Student: The target is an SGNH/GDSL hydrolase family protein from Citrobacter freundii.

Target sequence: MINMVEKSTSIEYDLPTKFSRKSMMFKKFLLSLLLSAGISGYATAWDYTAMTPDPVPDEVDIAFIGNSITRHAPNKELDWSGDWGMGASKKENDYAHRTATMLGVSQSKIYTRNLYPFETSADSVVGIIDSLETLLSKSKTIVVQLSENVSATGNGGVKQFKKSYSKLISSIPKGKNIFCISSFWKSDETDNVIKSVCNKYGGKYVFIGDIYQNQFAHQNSVLFTNQGVQVHPNDYSMNLIAERLSEKMKANQ

Starting minibinder: MKLTLEEIKKDIAKEEQYYINLLHAIGNLAKDNKKGRKIAKKLRPKVYKDFKEFLKETKEFFEM

The predicted pose of the binder on its target:
Amino acid sequence: MINMVEKSTSIEYDLPTKFSRKSMMFKKFLLSLLLSAGISGYATAWDYTAMTPDPVPDEVDIAFIGNSITRHAPNKELDWSGDWGMGASKKENDYAHRTATMLGVSQSKIYTRNLYPFETSADSVVGIIDSLETLLSKSKTIVVQLSENVSATGNGGVKQFKKSYSKLISSIPKGKNIFCISSFWKSDETDNVIKSVCNKYGGKYVFIGDIYQNQFAHQNSVLFTNQGVQVHPNDYSMNLIAERLSEKMKANQ
Amino acid sequence: MKLTLEEIKKDIAKEEQYYINLLHAIGNLAKDNKKGRKIAKKLRPKVYKDFKEFLKETKEFFEM
Repeated sequence: MINMVEKSTSIEYDLPTKFSRKSMMFKKFLLSLLLSAGISGYATAWDYTAMTPDPVPDEVDIAFIGNSITRHAPNKELDWSGDWGMGASKKENDYAHRTATMLGVSQSKIYTRNLYPFETSADSVVGIIDSLETLLSKSKTIVVQLSENVSATGNGGVKQFKKSYSKLISSIPKGKNIFCISSFWKSDETDNVIKSVCNKYGGKYVFIGDIYQNQFAHQNSVLFTNQGVQVHPNDYSMNLIAERLSEKMKANQ
Repeated sequence: MKLTLEEIKKDIAKEEQYYINLLHAIGNLAKDNKKGRKIAKKLRPKVYKDFKEFLKETKEFFEM
């Protein structure tokens, strides 16, 4: 271990000069990007500023890195008001928080993050992986729930996903417990990638692709009006995902 | 300007997500559009270079 001096939380610090540049660089890039992307790019950037991730805690028992099934900020265009796993009726009912409860892990010791750009933009993959270094080093267990948006990309699809997923899983430090969740909306090609890459790097594969066939898995129309939200795991499906994940974790203690 | 460690961690998390969102939007510009691909080709290396410098500065801050 390289010994690092831990900064005191009670002391105030000067920002390094390069942090002060973030406002100027942000304004330049955002303005340029919005002008280049038109209204659609602007609306996307607006929604993502509302999705501010939590800061990384000093210790994390379980980190959940995923897409909307893991966590999605409120979005009025989707008629989604939560900030948890999309499709769950409340935070306590999403799969990440249920997994923690089933394992007796404190809710304050888990971390959830939506990184769906990993699935849809090859350009963002290396930057995402670079940004995860602190979270991965501070986490005992890493749960990866990423694949469902891959089929929507025009950017190489499953072949690109294999490259990206391999880079992500191989970047996780040795000694971490790795669990890789299959697609919820069944996809044999992406599931084969997840399973093979996960096993190659010492992770454990958790299959959930059969849950969607259950008649109770996709009856969300009473709670949600948006059809995209309606097909996400409901409380019943979120509980089944959490049961499978927690049982796999208990079996691999 | 002086900030607590917790305020700095929150600012870092916001800035990381901001760079990820910018790279994502650049990737979207490159999809199915020749003009968008030309713009993305110019923007991506600049945004990624700045993101790498930000991540390096963050790491150095916590190692000091």

Tutor: All structures and binding effects here are predicted, not measured.

Student: How does a binder mutant with L5H and H24R fare?

Tutor: It underperforms in silico. Originally, binder L5 rests against target K7 and T9, while H24 meets target Y48, P117 and S121 and hydrogen-bonds to T120. The mutant cannot be placed reliably, so its contacts are unknown. Arginine may be too long for the histidine's site, but either replacement could be responsible.

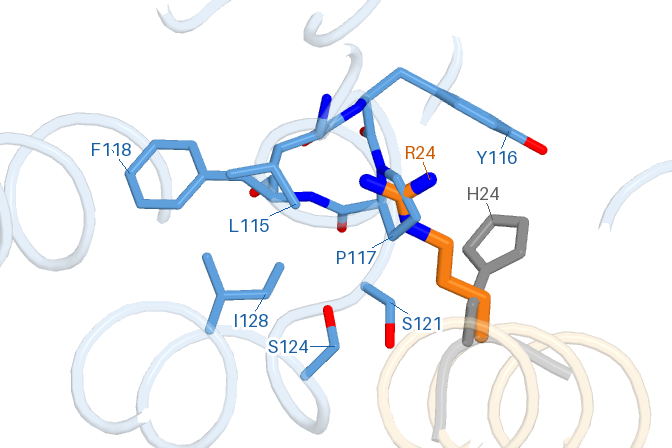
H24R is overlaid on the earlier pose near target Y116, P117 and S121, with the old side chain gray, the new one orange and target residues blue. Throughout, dashed lines are the polar contacts of just the one model drawn; the text goes by what most predictions agree on, which may be fewer bonds.

Student: What about L3K with R44Y?

Tutor: The calculation disfavors them relative to the parent sequence, meaning the best design so far. Binder L3 lies against target L15, and R44 forms a salt bridge with target D123. No clear binding mode emerges, perhaps because lysine brings charge to a hydrophobic contact or because tyrosine cannot keep the bridge.

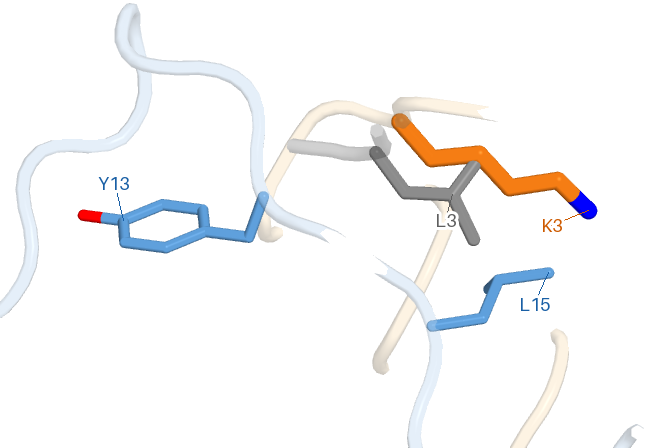
L3K is shown beside target Y13 and L15.

Student: And K59R alone?

Tutor: It is less likely to bind, by the model. Binder K59, on the second helix, pairs with target E133. Arginine keeps the positive charge, yet the mutant's placement is uncertain; the contacts do not explain why.

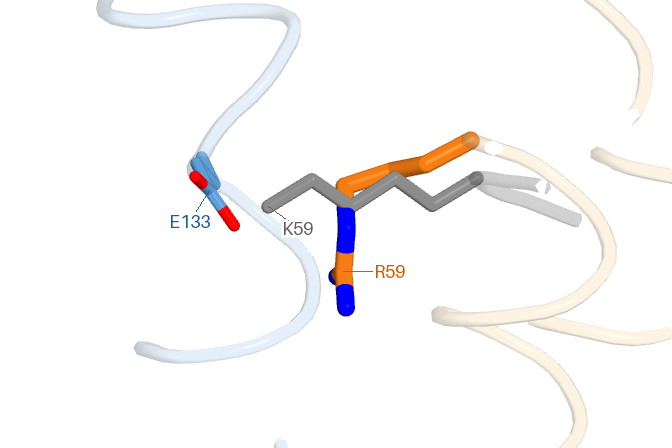
K59R appears with target E133.

Student: What does Y48F do in the binder?

Tutor: That mutant is inferior by the score. The tyrosine sits against target V126 and hydrogen-bonds to D130. Phenylalanine lacks only the hydroxyl but yields no dependable complex, suggesting that the hydrogen bond matters.

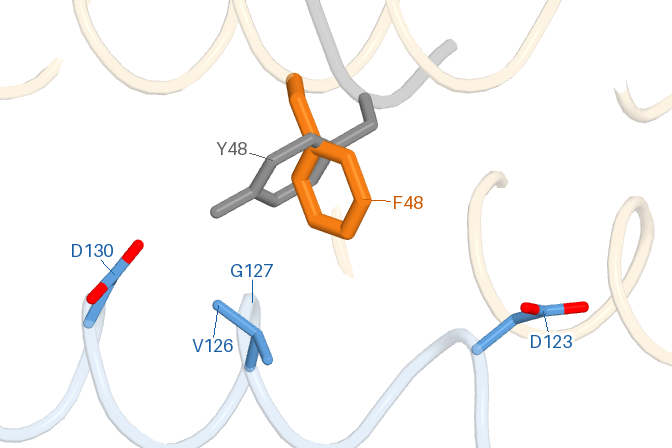
Binder Y48F is drawn with target V126, G127 and D130.

Student: Suppose Y48E comes with A25S?

Tutor: The pair is disfavored by the calculation. Binder A25 has no consistent partner, and the mutant has no settled position. Glutamate removes the ring beside target V126 and might repel D130, though its effect is not isolated.

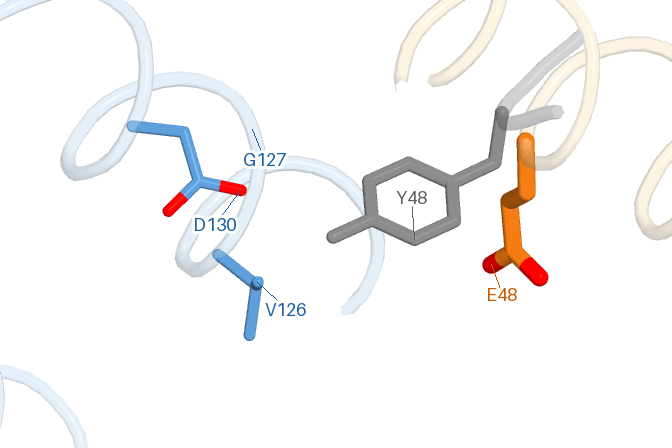
Target V126, G127 and D130 accompany binder Y48E.

Student: How about L5I and R44F?

Tutor: They underperform in silico, leaving the new contacts unresolved. Isoleucine branches differently and may fit less well against target K7 and T9, while phenylalanine cannot offer target D123 a positive charge. Either could matter.

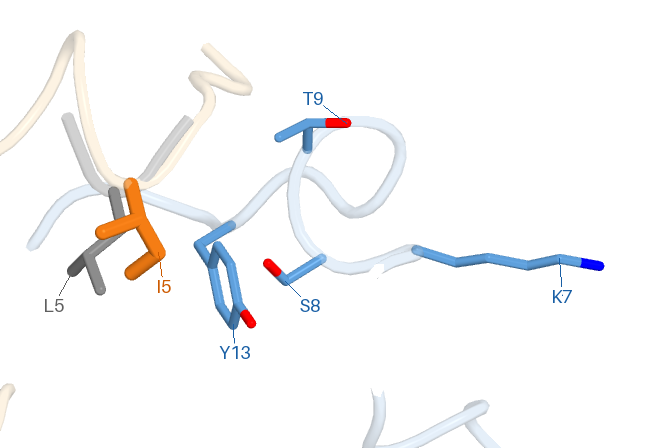
L5I is shown near target K7, T9 and Y13.

Student: What happens with L23G and E63V?

Tutor: By the model, binding becomes less likely. In the parent sequence, L23 touches target S124 and E63 touches target M4; the mutant has no trustworthy arrangement. Glycine removes a side chain and may loosen the first helix, but the valine could also contribute.

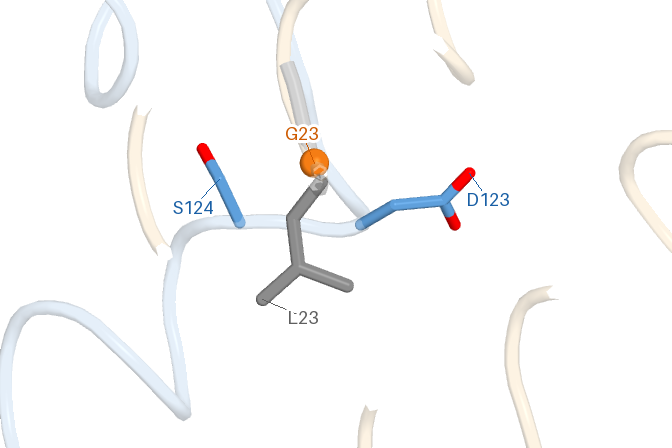
L23G is overlaid on the earlier pose beside target D123 and S124.

Student: And H24F with Y48K?

Tutor: By the score, this mutant is inferior, and its docking is uncertain. Phenylalanine cannot reproduce the histidine's hydrogen bond to target T120. Lysine could in principle pair with target D130, but has no ring to lay against V126. Both sites may prefer a polar ring.

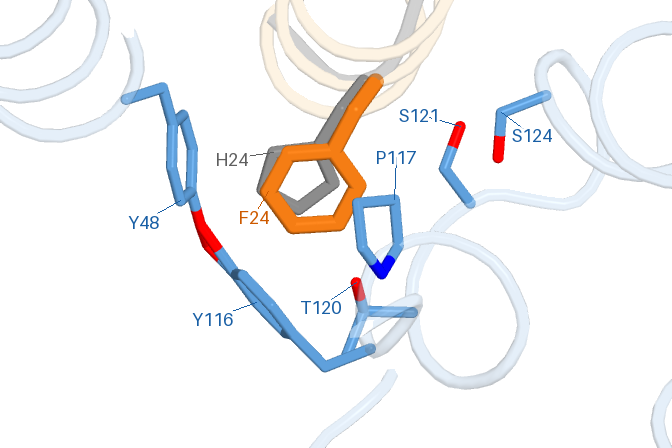
H24F is superimposed on the earlier pose near target Y48, P117, T120 and S121.

Student: What does L3P do?

Tutor: It underperforms in silico. Besides touching target L15, binder L3 makes a backbone hydrogen bond with target Y13. Proline restricts the backbone and lacks an amide hydrogen, so it may disrupt that pairing, which could explain why no convincing complex appears.

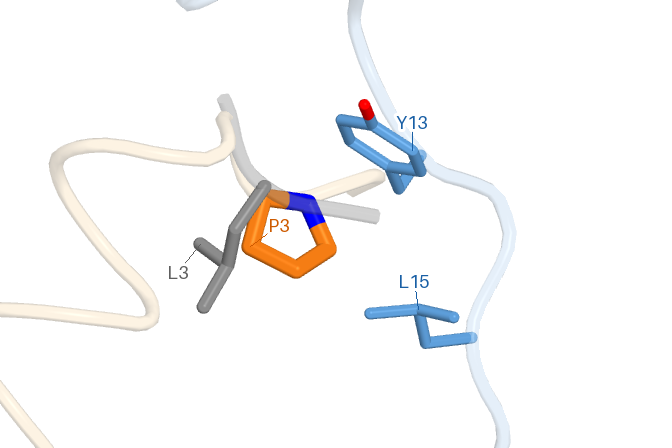
L3P appears alongside target Y13 and L15.

Student: How do Q17F and N21M compare?

Tutor: They outperform the parent sequence in silico by a wide margin. Binder Q17 touches target P53 and hydrogen-bonds to R113; F17 gives up that bond but nestles against target Y48, M51, T52 and P53. One helical turn along, N21 touches target Y48, whereas M21 reaches target L31 and Y116. Nonpolar side chains plausibly suit this largely hydrophobic surface better than amides, though neither replacement can be credited alone.

The binder also shifts. Among other changes, its D11 gains a salt bridge with target R21, while its R44 loses packing against target D123. This mutant becomes the parent sequence.

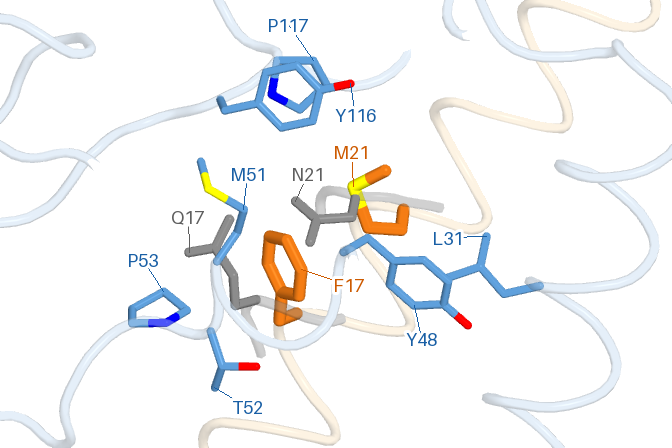
Q17F and N21M are shown among target L31, Y48, M51, T52, P53 and Y116.

Student: What about F62R?

Tutor: The calculation strongly favors it. Binder F62 has no lasting target contact, whereas R62 hydrogen-bonds to target T134. A long polar side chain probably suits this spot better than an unengaged ring. Elsewhere, binder K10, I20 and M64 gain contacts with target P55, G127 and Y13, respectively, while binder E57 leaves target F19. F62R joins the parent sequence.

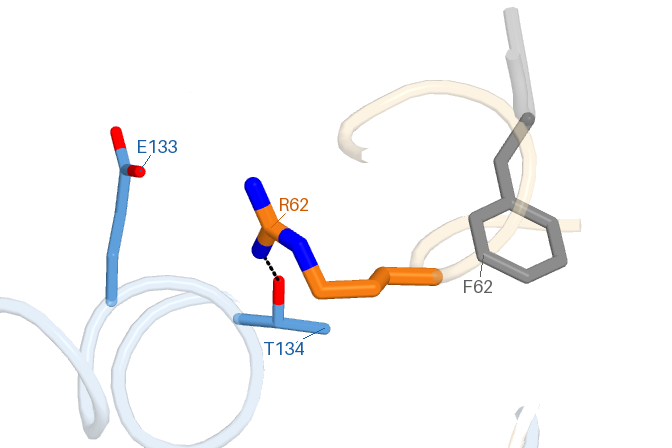
F62R is shown near target E133 and T134, with the old binder overlaid on the new pose.

Student: And E16R?

Tutor: It is far less likely to bind, by the model. Binder E16 only grazes target S131, which hardly explains why the mutant lacks a reliable pose. In the starting design, however, E16 pairs with target R113, so an arginine here may face charge repulsion.

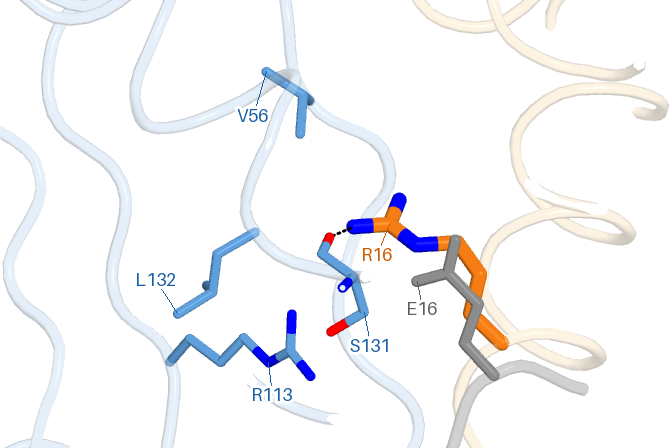
E16R is drawn with target V56, R113 and S131.

Student: What comes of H24K with Y48N?

Tutor: The result is far inferior by the score. Binder H24 now contacts target P117 and hydrogen-bonds to S121, while binder Y48 still engages target V126 and D130. The mutant's contacts cannot be assigned. Both replacements are polar but ringless, suggesting that polarity alone is insufficient at one or both sites.

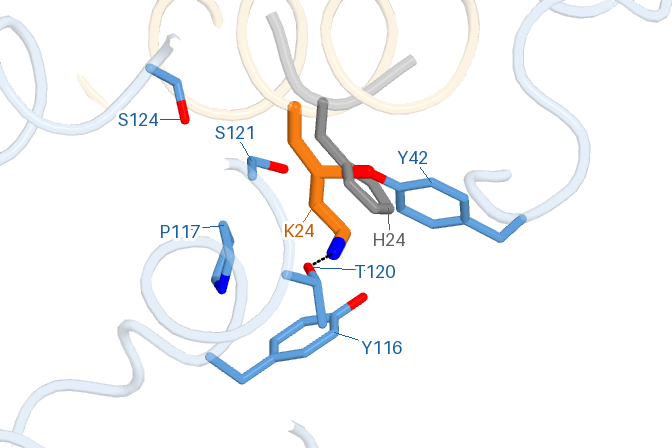
H24K appears near target P117, T120 and S121.

Student: How about M1F and F51N?

Tutor: They underperform heavily in silico. Either residue at binder position 1 only brushes the target. Binder F51 lies against target G127, which N51 scarcely reaches, and the hydrogen bonds from binder R44 to the target D123 backbone and from binder Y48 to target D130 disappear. A large ring over the glycine may brace this region, although M1F is not ruled out.

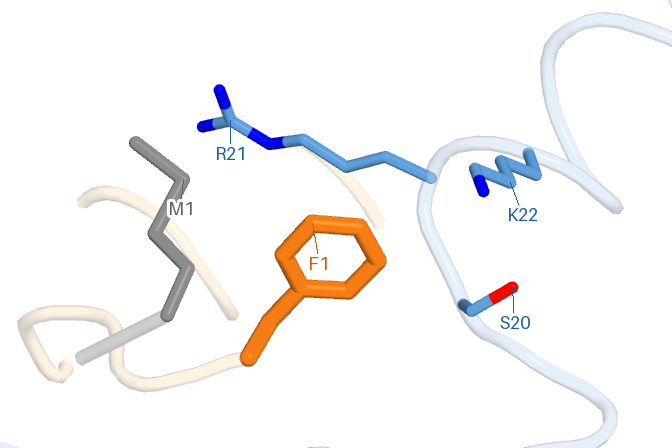
M1F is shown near target S20, R21 and K22, with the old binder overlaid on the new pose.

Student: And Y18L with D32K?

Tutor: This mutant is more likely to bind, by the model. Binder Y18 contacts target K27, while L18 fits against target K27, K28, L31 and Y48. Binder D32 has no regular partner, K32 just skims target A37 and I39, and binder M64 loses contact with target Y13. The smaller leucine may settle better among nonpolar groups, including the lysines' carbon chains, but the replacements are not tested separately. Both are kept.

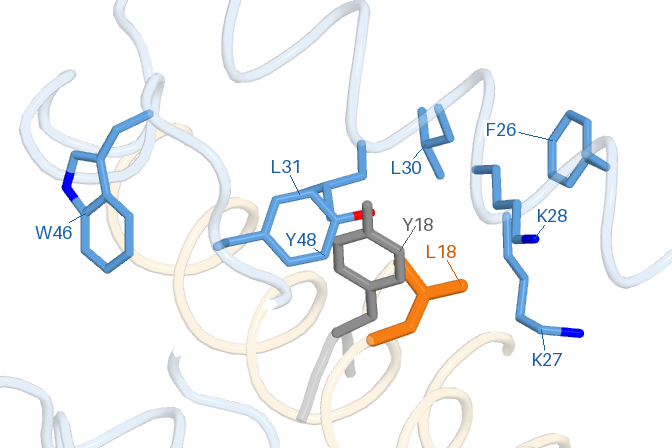
Y18L is drawn among target K27, K28, L31 and Y48.

Student: Which design ranks highest overall?

Tutor: The one carrying Q17F, Y18L, N21M, D32K and F62R. It is far superior to the start by the score, and its interface is predicted with confidence.

Its sequence: MKLTLEEIKKDIAKEEFLYIMLLHAIGNLAKKNKKGRKIAKKLRPKVYKDFKEFLKETKEFREM

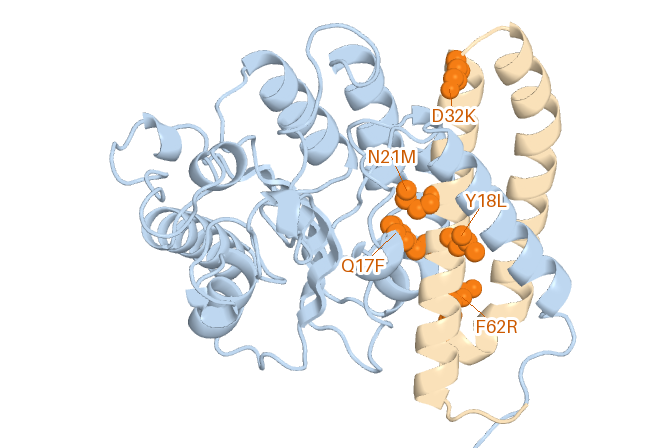
The whole complex shows the target in pale blue and the binder in pale orange, with side chains that differ from the start as orange spheres.

Student: What does this target want from a binder?

Tutor: On the first helix, the predictions favor hydrophobic side chains at 17, 18 and 21, facing the patch around target L31, Y48, M51 and Y116. They also favor keeping histidine at 24 beside target P117 and S121, though it is only ever replaced alongside another residue.

On the second helix, they favor tyrosine at 48 for target V126 and D130, lysine at 59 for target E133 and arginine at 62 for target T134. Paired replacements suggest keeping binder R44 and F51 too. Near the N-terminus, leucine at 3 supplies both backbone pairing with target Y13 and packing against L15.

The model argues against proline at binder position 3, arginine at 16 and losing the hydroxyl at 48. Even a conservative replacement such as K59R can lower predicted binding.